Editing an antibody Fv against a Flavobacteriales carboxypeptidase regulatory-like domain-containing protein

The surface covered by the binder was a set of beta strands and adjoining loops, where aliphatic side chains, threonines and serines lay among several acidic residues. It belonged to a carboxypeptidase regulatory-like domain-containing protein from a Flavobacteriales bacterium. All structures, and all verdicts on whether an edit strengthened, weakened or preserved binding, were computed rather than measured.

Target sequence: MNFQPLHKRTLLHTALFILAVTCSLFANAQGHVVFKGSILMANSTNAEVSMIVTDGVDTMDVMIGRHGQYNFAVPANEIVSVIVTSENHITKEIKLDTHNAPEAKGPFARTAQVEFYVELEPQSTTQPMMYSGLAGSIYFAPQGEGVRTMIVPTPQPKNMLVSNTFTAAL

Starting Fv: VH: QVQLVQSGSEVKKPGASVTVSCKASGYTSTNYYTHWVRQAPGQGLEWIGWIMIVNGNTNYGQKFEDRVSMTRETSISTAYMELRSLRSDDTAVYYCLTKPLTKSKFREYWGQGTLVTVSS VL: DIQMTQSPSTLSASVGDRVTITCRASQTISNKVAWYQQKPGKAPNILIYKASKLYNGVPARFSGGGSGTEFTLTISGLQPDDFATYYCQQMNPFGSTFGQGTKVEIK

Backbone model:
Amino acid sequence: MNFQPLHKRTLLHTALFILAVTCSLFANAQGHVVFKGSILMANSTNAEVSMIVTDGVDTMDVMIGRHGQYNFAVPANEIVSVIVTSENHITKEIKLDTHNAPEAKGPFARTAQVEFYVELEPQSTTQPMMYSGLAGSIYFAPQGEGVRTMIVPTPQPKNMLVSNTFTAAL
Amino acid sequence: QVQLVQSGSEVKKPGASVTVSCKASGYTSTNYYTHWVRQAPGQGLEWIGWIMIVNGNTNYGQKFEDRVSMTRETSISTAYMELRSLRSDDTAVYYCLTKPLTKSKFREYWGQGTLVTVSS
Amino acid sequence: DIQMTQSPSTLSASVGDRVTITCRASQTISNKVAWYQQKPGKAPNILIYKASKLYNGVPARFSGGGSGTEFTLTISGLQPDDFATYYCQQMNPFGSTFGQGTKVEIK
């Protein structure tokens, strides 16, 4: 195995940048959170990117601008999956949880906004890599304590654990 | 028409492992999840986890995270759930079910169930 | 960590009755609630999704409602085929929680 120590590579090359929520509030009768940001790709700007958002029942495509930008809304008190895919890149699944998001009330209320970036990592040329679950999650701390994030380390090759106790004696 | 066919019943001893398979026919793409749910005799339904068929990503219920593994073989449209370190309270009917990841109308398809009996 | 609590646990009713089963979530949730019917020895059958939408092929006597923390399944004009156990389920793309079940029995 010729990888750098995981903690160094994960911290330096895998960037799910989370900015603190800026209080840009818009009047909203339905209560929702706006998520926006950009796709980052280490070695290509012309790869086709698919971003979809699902709540487990309905699924929608997210429009990706020519500079990789995206903007979409999620209702309050919802849990959704954001799935980001591009050819020859490791698929990322990100959990967004809007429970505890600041609720806009009244005619001058503003919608919470969360800015985050998704860096797509190139797929291995020798052994397929994938996450064993989420690449990350974004949620709100209780009692208005702001946005929180969890980032999952870069995935391991999926065939590393194949038992060879019997066949390896060849 | 999507149909799910599960492997046959199993009898296991405590400490062993079991693998239940679920073959999903009728899908034209791999854009779907396979979920696993179990039901102990006389009890309610319990969600175990899911696997996303297109990429093999998994998500497990906290209760099962240390003991369950889900895999799939897309060439034969089959998902697998392995439960390790079996205990007598793992005796249950294990169901697979699939949910398309699509913009079309919501659909949910269930397998017939697989009885796993763990007895000492 | 959302829990779903059904009431009642058992319900005795006669053919033709209107019955209502309630499911309470431990916190406010979206409308991603489903209702299932299960008969002994069979896999569950989905009846309702998105709290109130009737699944394809399900008789119109089944209806769902509610929002926030409280959701209901109503059977209007109970038929002999409706004596079964009913489960609510909250769902999200990362997991789900079922209620403990409500057995509907003949009076």
């Amino acid at each position: 195995m010729n990888f750098q120590p995981l903690h160094k590579r994960t911290l330096l090359h895998t960037a799910l940048f989370i900015l603190a929520v800026t209080c840009s509030l818009f009047a909203n009768a339905q209560g929702h959170v706006v998520f926006k940001g950009s796709i980052l790709m280490a070695n290509s700007t012309n790869a086709e990117v698919s971003m979809i958002v699902t709540d487990g029942v309905d699924t929608m495509d997210v429009m990706i601008g020519r500079h990789g930008q995206y903007n979409f809304a999620v209702p309050a008190n919802e849990i959704v999956s954001v799935i980001v895919t591009s050819e020859n890149h490791i698929t990322k699944e990100i959990k967004l949880d809007t429970h505890n998001a600041p609720e806009a009330k009244g005619p001058f209320a503003r919608t919470a906004q969360v800015e985050f970036y998704v860096e797509l990592e190139p797929q291995s040329t020798t052994q397929p890599m994938m996450y064993s679950g989420l690449a990350g999650s974004i949620y709100f701390a209780p009692q208005g304590e702001g946005v929180r994030t969890m980032i999952v380390p870069t995935p391991q090759p999926k065939n590393m654990l194949v038992s060879n106790t019997f066949t390896a004696a060849l | 028409q999507v149909q799910l066919v599960q492997s046959g019943s199993e009898v296991k001893k405590p400490g062993a492992s079991v693998t239940v398979s679920c073959k999903a026919s009728g899908y034209t793409s791999t854009n779907y999840y396979t979920h696993w749910v179990r039901q102990a005799p006389g009890q309610g339904l319990e969600w175990i986890g899911w696997i996303m068929i297109v990429n093999g990503n998994t998500n497990y219920g906290q209760k099962f995270e240390d003991r369950v593994s889900m895999t799939r073989e897309t060439s034969i449209s089959t998902a697998y759930m392995e439960l390790r370190s079996l205990r007598s309270d793992d005796t249950a009917v294990y169901y697979c079910l699939t949910k398309p990841l699509t913009k079309s109308k919501f659909r949910e398809y269930w397998g017939q169930g697989t009885l796993v009996t763990v007895s000492s | 960590d959302i829990q779903m609590t059904q009431s009642p646990s058992t319900l005795s009713a006669s053919v033709g009755d209107r019955v209502t089963i309630t499911c309470r979530a431990s916190q406010t949730i979206s409308n991603k609630v489903a209702w299932y019917q299960q008969k002994p020895g069979k896999a569950p059958n989905i009846l309702i999704y998105k709290a109130s939408k009737l699944y394809n092929g399900v008789p119109a006597r089944f209806s769902g409602g509610g929002s926030g923390t409280e959701f209901t399944l109503t059977i209007s004009g109970l038929q002999p085929d409706d004596f079964a156990t009913y489960y609510c389920q909250q769902m999200n793309p990362f997991g789900s929680t079922f209620g403990q079940g409500t057995k509907v029995e003949i009076k």

Binder residues are marked HC for the heavy chain or LC for the light chain, and unmarked residues belong to the target. Numbering runs sequentially along each chain shown and follows no antibody scheme. Each variant was made from, and compared with, the best design so far, called the parent.

The first variant combined HC V54I in CDR-H2 with HC F106L in CDR-H3 and gave a large predicted loss. In the starting design HC Val54 had no lasting contact with the target, while the ring of HC Phe106 rested on Val57 in a target loop. The variant could not be placed on the target with confidence, so there were no new contacts to explain the loss or assign it to either edit. The starting design remained the parent.

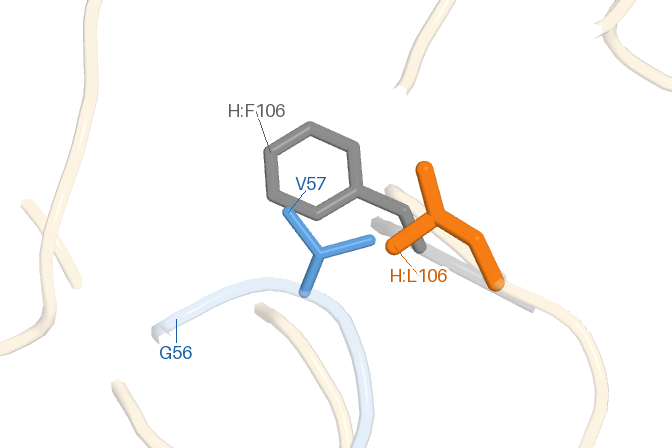
HC F106L beside target Gly56 and Val57, with the old side chain in gray, the new one in orange and target residues in blue. Only one of the repeated predictions is pictured each time, with dashes for its possible hydrogen bonds; the description keeps to bonds found in a majority of the models.

LC S30N in CDR-L1 and LC P93L in CDR-L3 together produced a predicted gain. LC Ser30 had hydrogen bonded to Glu78 and, backbone to backbone, to Asn77. LC Asn30 kept both partners, lay against Glu78, and added hydrogen bonds to Gln30 and the Ala76 backbone. LC Pro93 had touched Asp55, Ile79, Val80 and Ser81, of which the leucine kept only Asp55. The longer reach of the amide may have outweighed the lost packing, although the edits were not separated. Both were carried forward.

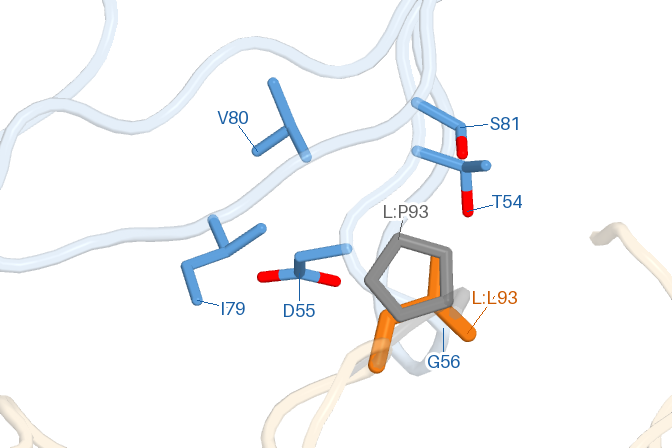
LC P93L with target Thr54, Asp55, Gly56, Ile79, Val80 and Ser81.

HC Y33L, a single edit in CDR-H1, brought a large predicted gain. The tyrosine had leaned on Thr54, whereas the leucine only grazed Gly56. Elsewhere, HC Asn57 gained a hydrogen bond to the Gly133 backbone and LC Leu93 reached Thr54. Since the new side chain did so little directly, removing the bulky ring probably let neighbouring loops settle better against the target. This variant became the parent.

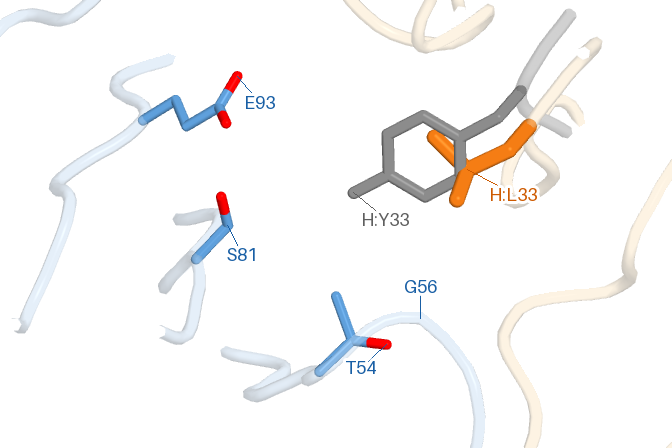
HC Y33L with target Thr54, Gly56, Ser81 and Glu93.

Pairing HC N57R in CDR-H2 with HC K99V in CDR-H3 gave a predicted gain. HC Asn57 had hydrogen bonded to Glu93 and the Gly133 backbone. In a shifted pose, the arginine formed a salt bridge with Glu93, hydrogen bonded to Ser81 and lay along Glu93, Gly133 and Leu134. HC position 99 only brushed Gly56 before and after. New packing also appeared between HC Asn31 and Ile52, HC Val54 and Ile83, and HC Leu101 and Gly56. A long cationic side chain suits this acidic site, but the valine may also have contributed by reshaping CDR-H3. Both edits were kept.

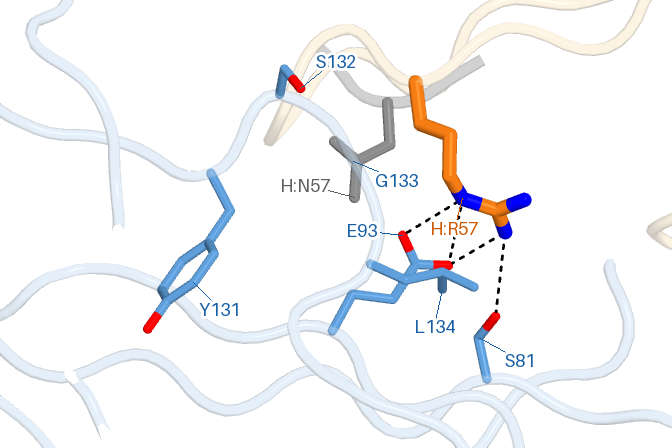
HC N57R with target Ser81, Glu93 and the loop from Tyr131 to Leu134.

HC L101N and HC S104G, both in CDR-H3, led to a large predicted loss. HC Leu101 had covered Thr54 and Gly56, but the asparagine sat against Thr59 and hydrogen bonded to Asp61. The pose moved, and HC Arg57 lost Ser81, Gly133 and Leu134. HC position 104 made no persistent contact as serine or glycine. The new polar bond apparently could not make up for the lost packing, and glycine may have loosened the loop. Neither edit was kept.

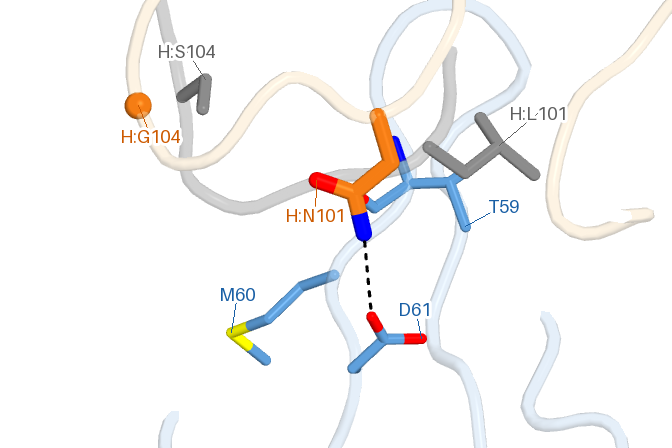
HC L101N and HC S104G near target Thr59, Met60 and Asp61, with the old binder laid onto the new pose.

The adjacent CDR-H2 edits HC V54I and HC N55T gave a predicted loss. The isoleucine still met Ile83, and the threonine hydrogen bonded to Glu93 as the asparagine had. Around them, however, HC Asn31 left Ile52, HC Arg57 lost its bond to Ser81, and HC Leu101 left Gly56. The altered side-chain shapes may have kept their own partners at the expense of the surrounding fit. The parent stood.

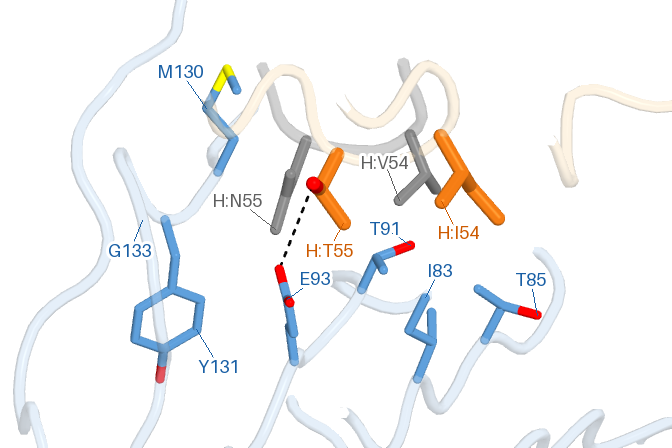
HC V54I and HC N55T with target Ile83, Thr85, Thr91, Glu93, Met130, Tyr131 and Gly133.

For HC T102P in CDR-H3 with the reversion LC N30S, the result was a large predicted loss. HC position 102 had only a marginal contact with Thr59 in either form. LC Asn30 had packed and hydrogen bonded with Glu78, which the shorter serine scarcely reached. The weakened polar contact, the constraint of proline on the loop, or both could have been responsible, despite a new backbone hydrogen bond from HC Leu101 to Thr59. The variant was set aside.

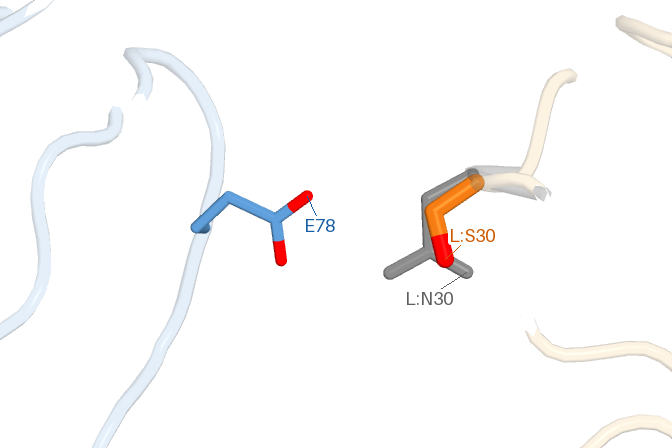
LC N30S beside target Glu78.

Combining HC N55T with HC F106L resulted in a predicted loss. The threonine retained the hydrogen bond to Glu93 and the leucine stayed on Val57, but the pose shifted. LC Lys32 gave up Val57 and its salt bridge with Asp58 and paired with Glu78, while LC Tyr49 came onto Val57. Leucine may have supported the arrangement around Val57 less well than the broad phenyl ring, though the threonine could also have been the cause. The parent was retained.

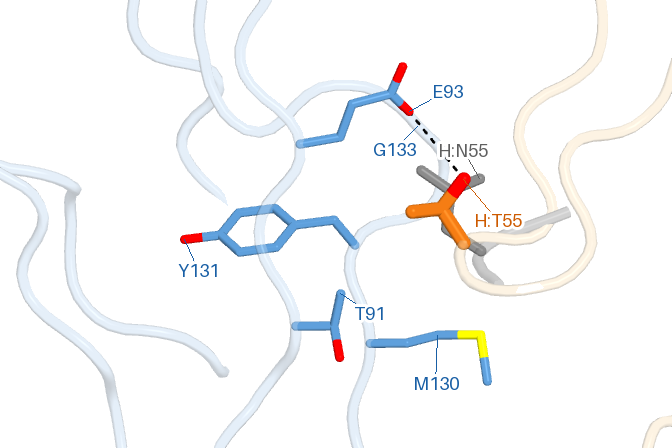
HC N55T with target Thr91, Glu93, Met130, Tyr131 and Gly133.

HC V54L with HC R57K showed a large predicted loss. The leucine did not hold the contact that valine had made with Ile83. The lysine lay against Thr91 and Glu93 and hydrogen bonded to the Gly133 backbone, but it lacked the salt bridge to Glu93 and the bond to Ser81, and the pose moved. Positive charge alone seemed not to reproduce the contacts of arginine, whose flat guanidinium group can engage several partners at once. The loss could not be divided between the edits, and both were dropped.

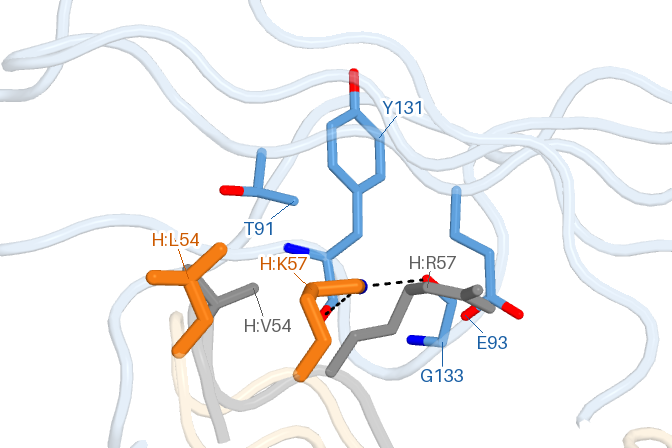
HC R57K and HC V54L near target Thr91, Glu93, Tyr131 and Gly133, with the old binder laid onto the new pose.

On its own, HC L101N caused a large predicted loss. The side chain again left Thr54 and Gly56 for Thr59, the pose shifted, and HC Arg57 again lost Ser81, Gly133 and Leu134. The glycine edit in the earlier pair was therefore not needed for a loss of this size. A nonpolar side chain here probably helped hold the Fv in the orientation that served CDR-H2 as well. HC Leu101 stayed.

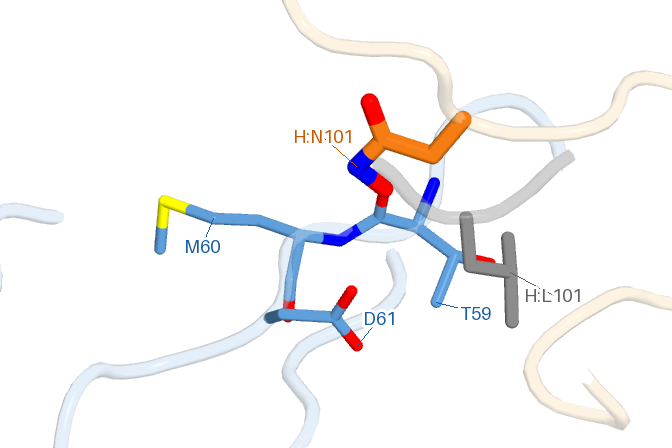
HC L101N near target Thr59, Met60 and Asp61, with the old binder superposed on the new pose.

The variant carrying HC F106V and LC L93F registered a large predicted loss. Valine at HC position 106 no longer reached Val57. LC Leu93 had contacted Asp55, Val80 and Ser81, whereas the phenylalanine spread over Thr54, Asp55, Gly56 and Ser81. HC Leu101 lost Gly56, and HC Val54 moved from Ile83 to Thr91. Reduced cover on Val57 was a plausible cause, as was displacement of the heavy chain loops by the new ring. Neither edit went forward.

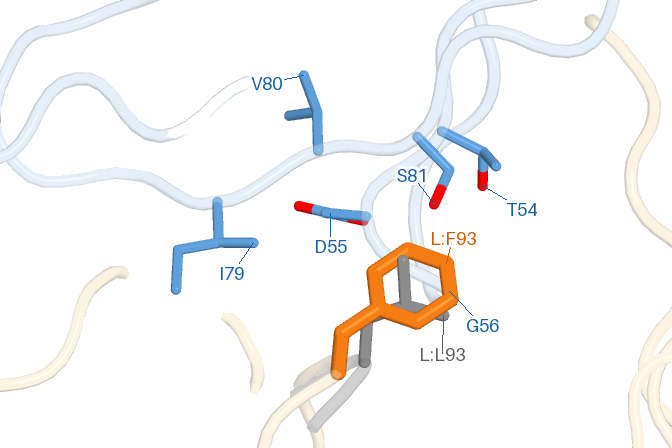
LC L93F with target Thr54, Asp55, Gly56, Ile79, Val80 and Ser81.

HC V54T alone gave a predicted loss. Threonine has nearly the shape of valine, with a hydroxyl replacing a methyl, yet the packing against Ile83 dwindled to a glancing touch. HC Leu101 also lost Gly56, and LC Lys32 lost Val57 and Asp58. The simplest reading was that a polar group suited the hydrocarbon side chain of Ile83 poorly. The parent kept its valine.

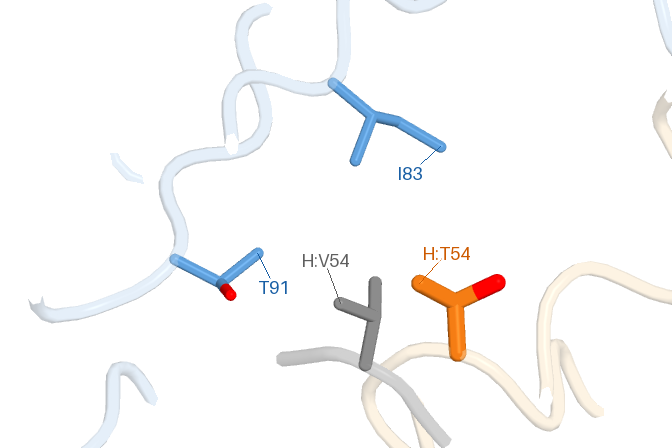
HC V54T beside target Ile83 and Thr91.

HC K103R in CDR-H3 left predicted binding essentially unchanged. Lysine and arginine each formed a salt bridge with Asp61, and no other contacts changed. This site appeared to accept either cationic group, although no neutral residue was tried to test whether the charge was needed. With no clear advantage to the edit, HC Lys103 remained.

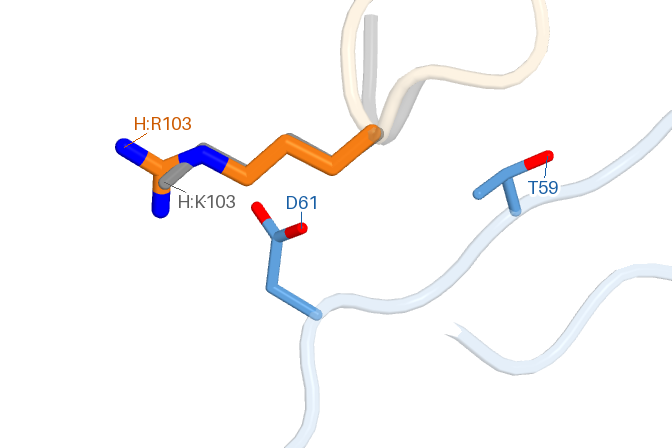
HC K103R beside target Thr59 and Asp61.

Tried singly, HC T102P produced a large predicted loss. Like the threonine, the proline only skimmed Thr59, so direct contact did not explain the result. Nearby, HC Leu101 lost Gly56 and LC Lys32 lost its salt bridge with Asp58. Proline restricts the backbone and removes its amide hydrogen, which may have distorted CDR-H3. It was sufficient for a large loss without LC N30S, leaving the cost of that reversion unknown. The edit was discarded.

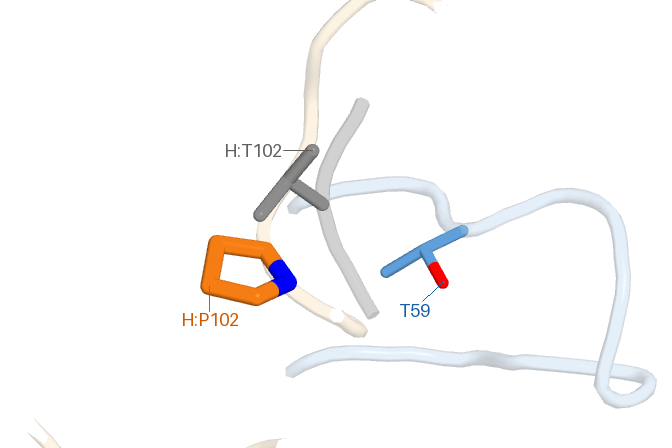
HC T102P beside target Thr59.

With HC R57Q came a large predicted loss. Glutamine still lay against Gly133 and Leu134, but the salt bridge and packing with Glu93 and the hydrogen bond to Ser81 were gone, and the pose shifted. Asparagine, lysine and glutamine had now all lacked that salt bridge and the Ser81 bond, which suggested that these contacts were what made arginine valuable. HC Arg57 was retained.

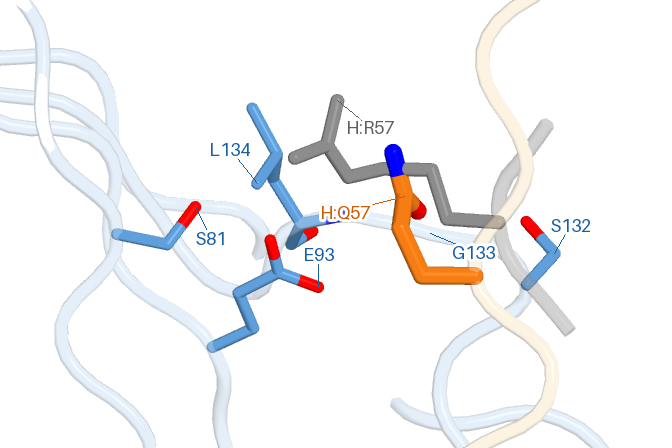
HC R57Q with target Ser81, Glu93, Ser132, Gly133 and Leu134.

HC L33I together with LC L93Y was predicted to be about neutral. The isoleucine, like the leucine, only grazed Gly56. The tyrosine kept Asp55 and Ser81, exchanged Val80 for Ile79, and hydrogen bonded to Ser81 and Glu93. Meanwhile HC Met52 lost Glu93, HC Leu101 lost Gly56 and LC Lys32 lost Val57. The added polar contacts may have roughly balanced the lost packing, and the parent was not replaced.

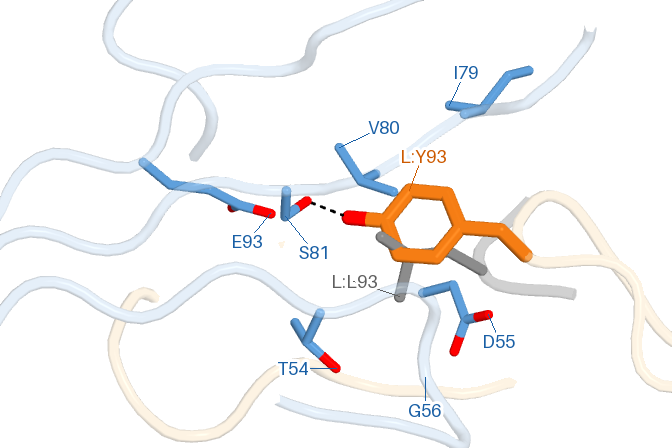
LC L93Y with target Thr54, Asp55, Gly56, Ile79, Val80, Ser81 and Glu93.

The best design overall carried HC Y33L, HC N57R, HC K99V, LC S30N and LC P93L. It showed a large predicted gain over the start, and its interface was modelled with confidence.

Final Fv: VH: QVQLVQSGSEVKKPGASVTVSCKASGYTSTNYLTHWVRQAPGQGLEWIGWIMIVNGRTNYGQKFEDRVSMTRETSISTAYMELRSLRSDDTAVYYCLTVPLTKSKFREYWGQGTLVTVSS VL: DIQMTQSPSTLSASVGDRVTITCRASQTINNKVAWYQQKPGKAPNILIYKASKLYNGVPARFSGGGSGTEFTLTISGLQPDDFATYYCQQMNLFGSTFGQGTKVEIK

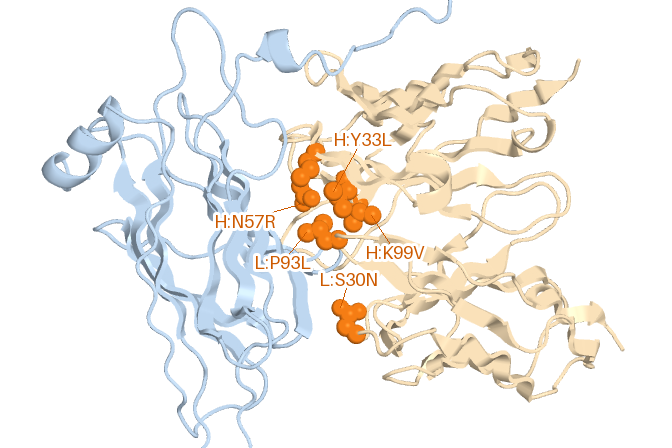
The whole final complex, with the target in pale blue, the binder in pale orange and the side chains that differ from the start as orange spheres.

Against this target, the predictions favored charged or polar partners for the acidic residues. The clearest case was HC Arg57, bridging Glu93 and Ser81 while lying along Gly133 and Leu134. HC Asn55 also bonded to Glu93, LC Asn30 met Glu78, LC Lys32 paired with Asp55 and Asp58, and LC Lys50 joined it at Asp58. Either lysine or arginine served at HC position 103 opposite Asp61.

Between these contacts, the predictions favored nonpolar packing: HC Leu101 over Thr54 and Gly56, a compact HC Val54 beside HC Met52 on Ile83, and HC Phe106 on Val57, the last supported only by paired edits. HC position 33 did better with an aliphatic side chain than with tyrosine, and LC position 93 could cover Asp55 and Ser81 with leucine or, alongside HC L33I, tyrosine. The edits to avoid were proline at HC position 102, polar replacements at HC positions 54 and 101, and replacements for HC Arg57 that gave up its hold on Glu93 and Ser81.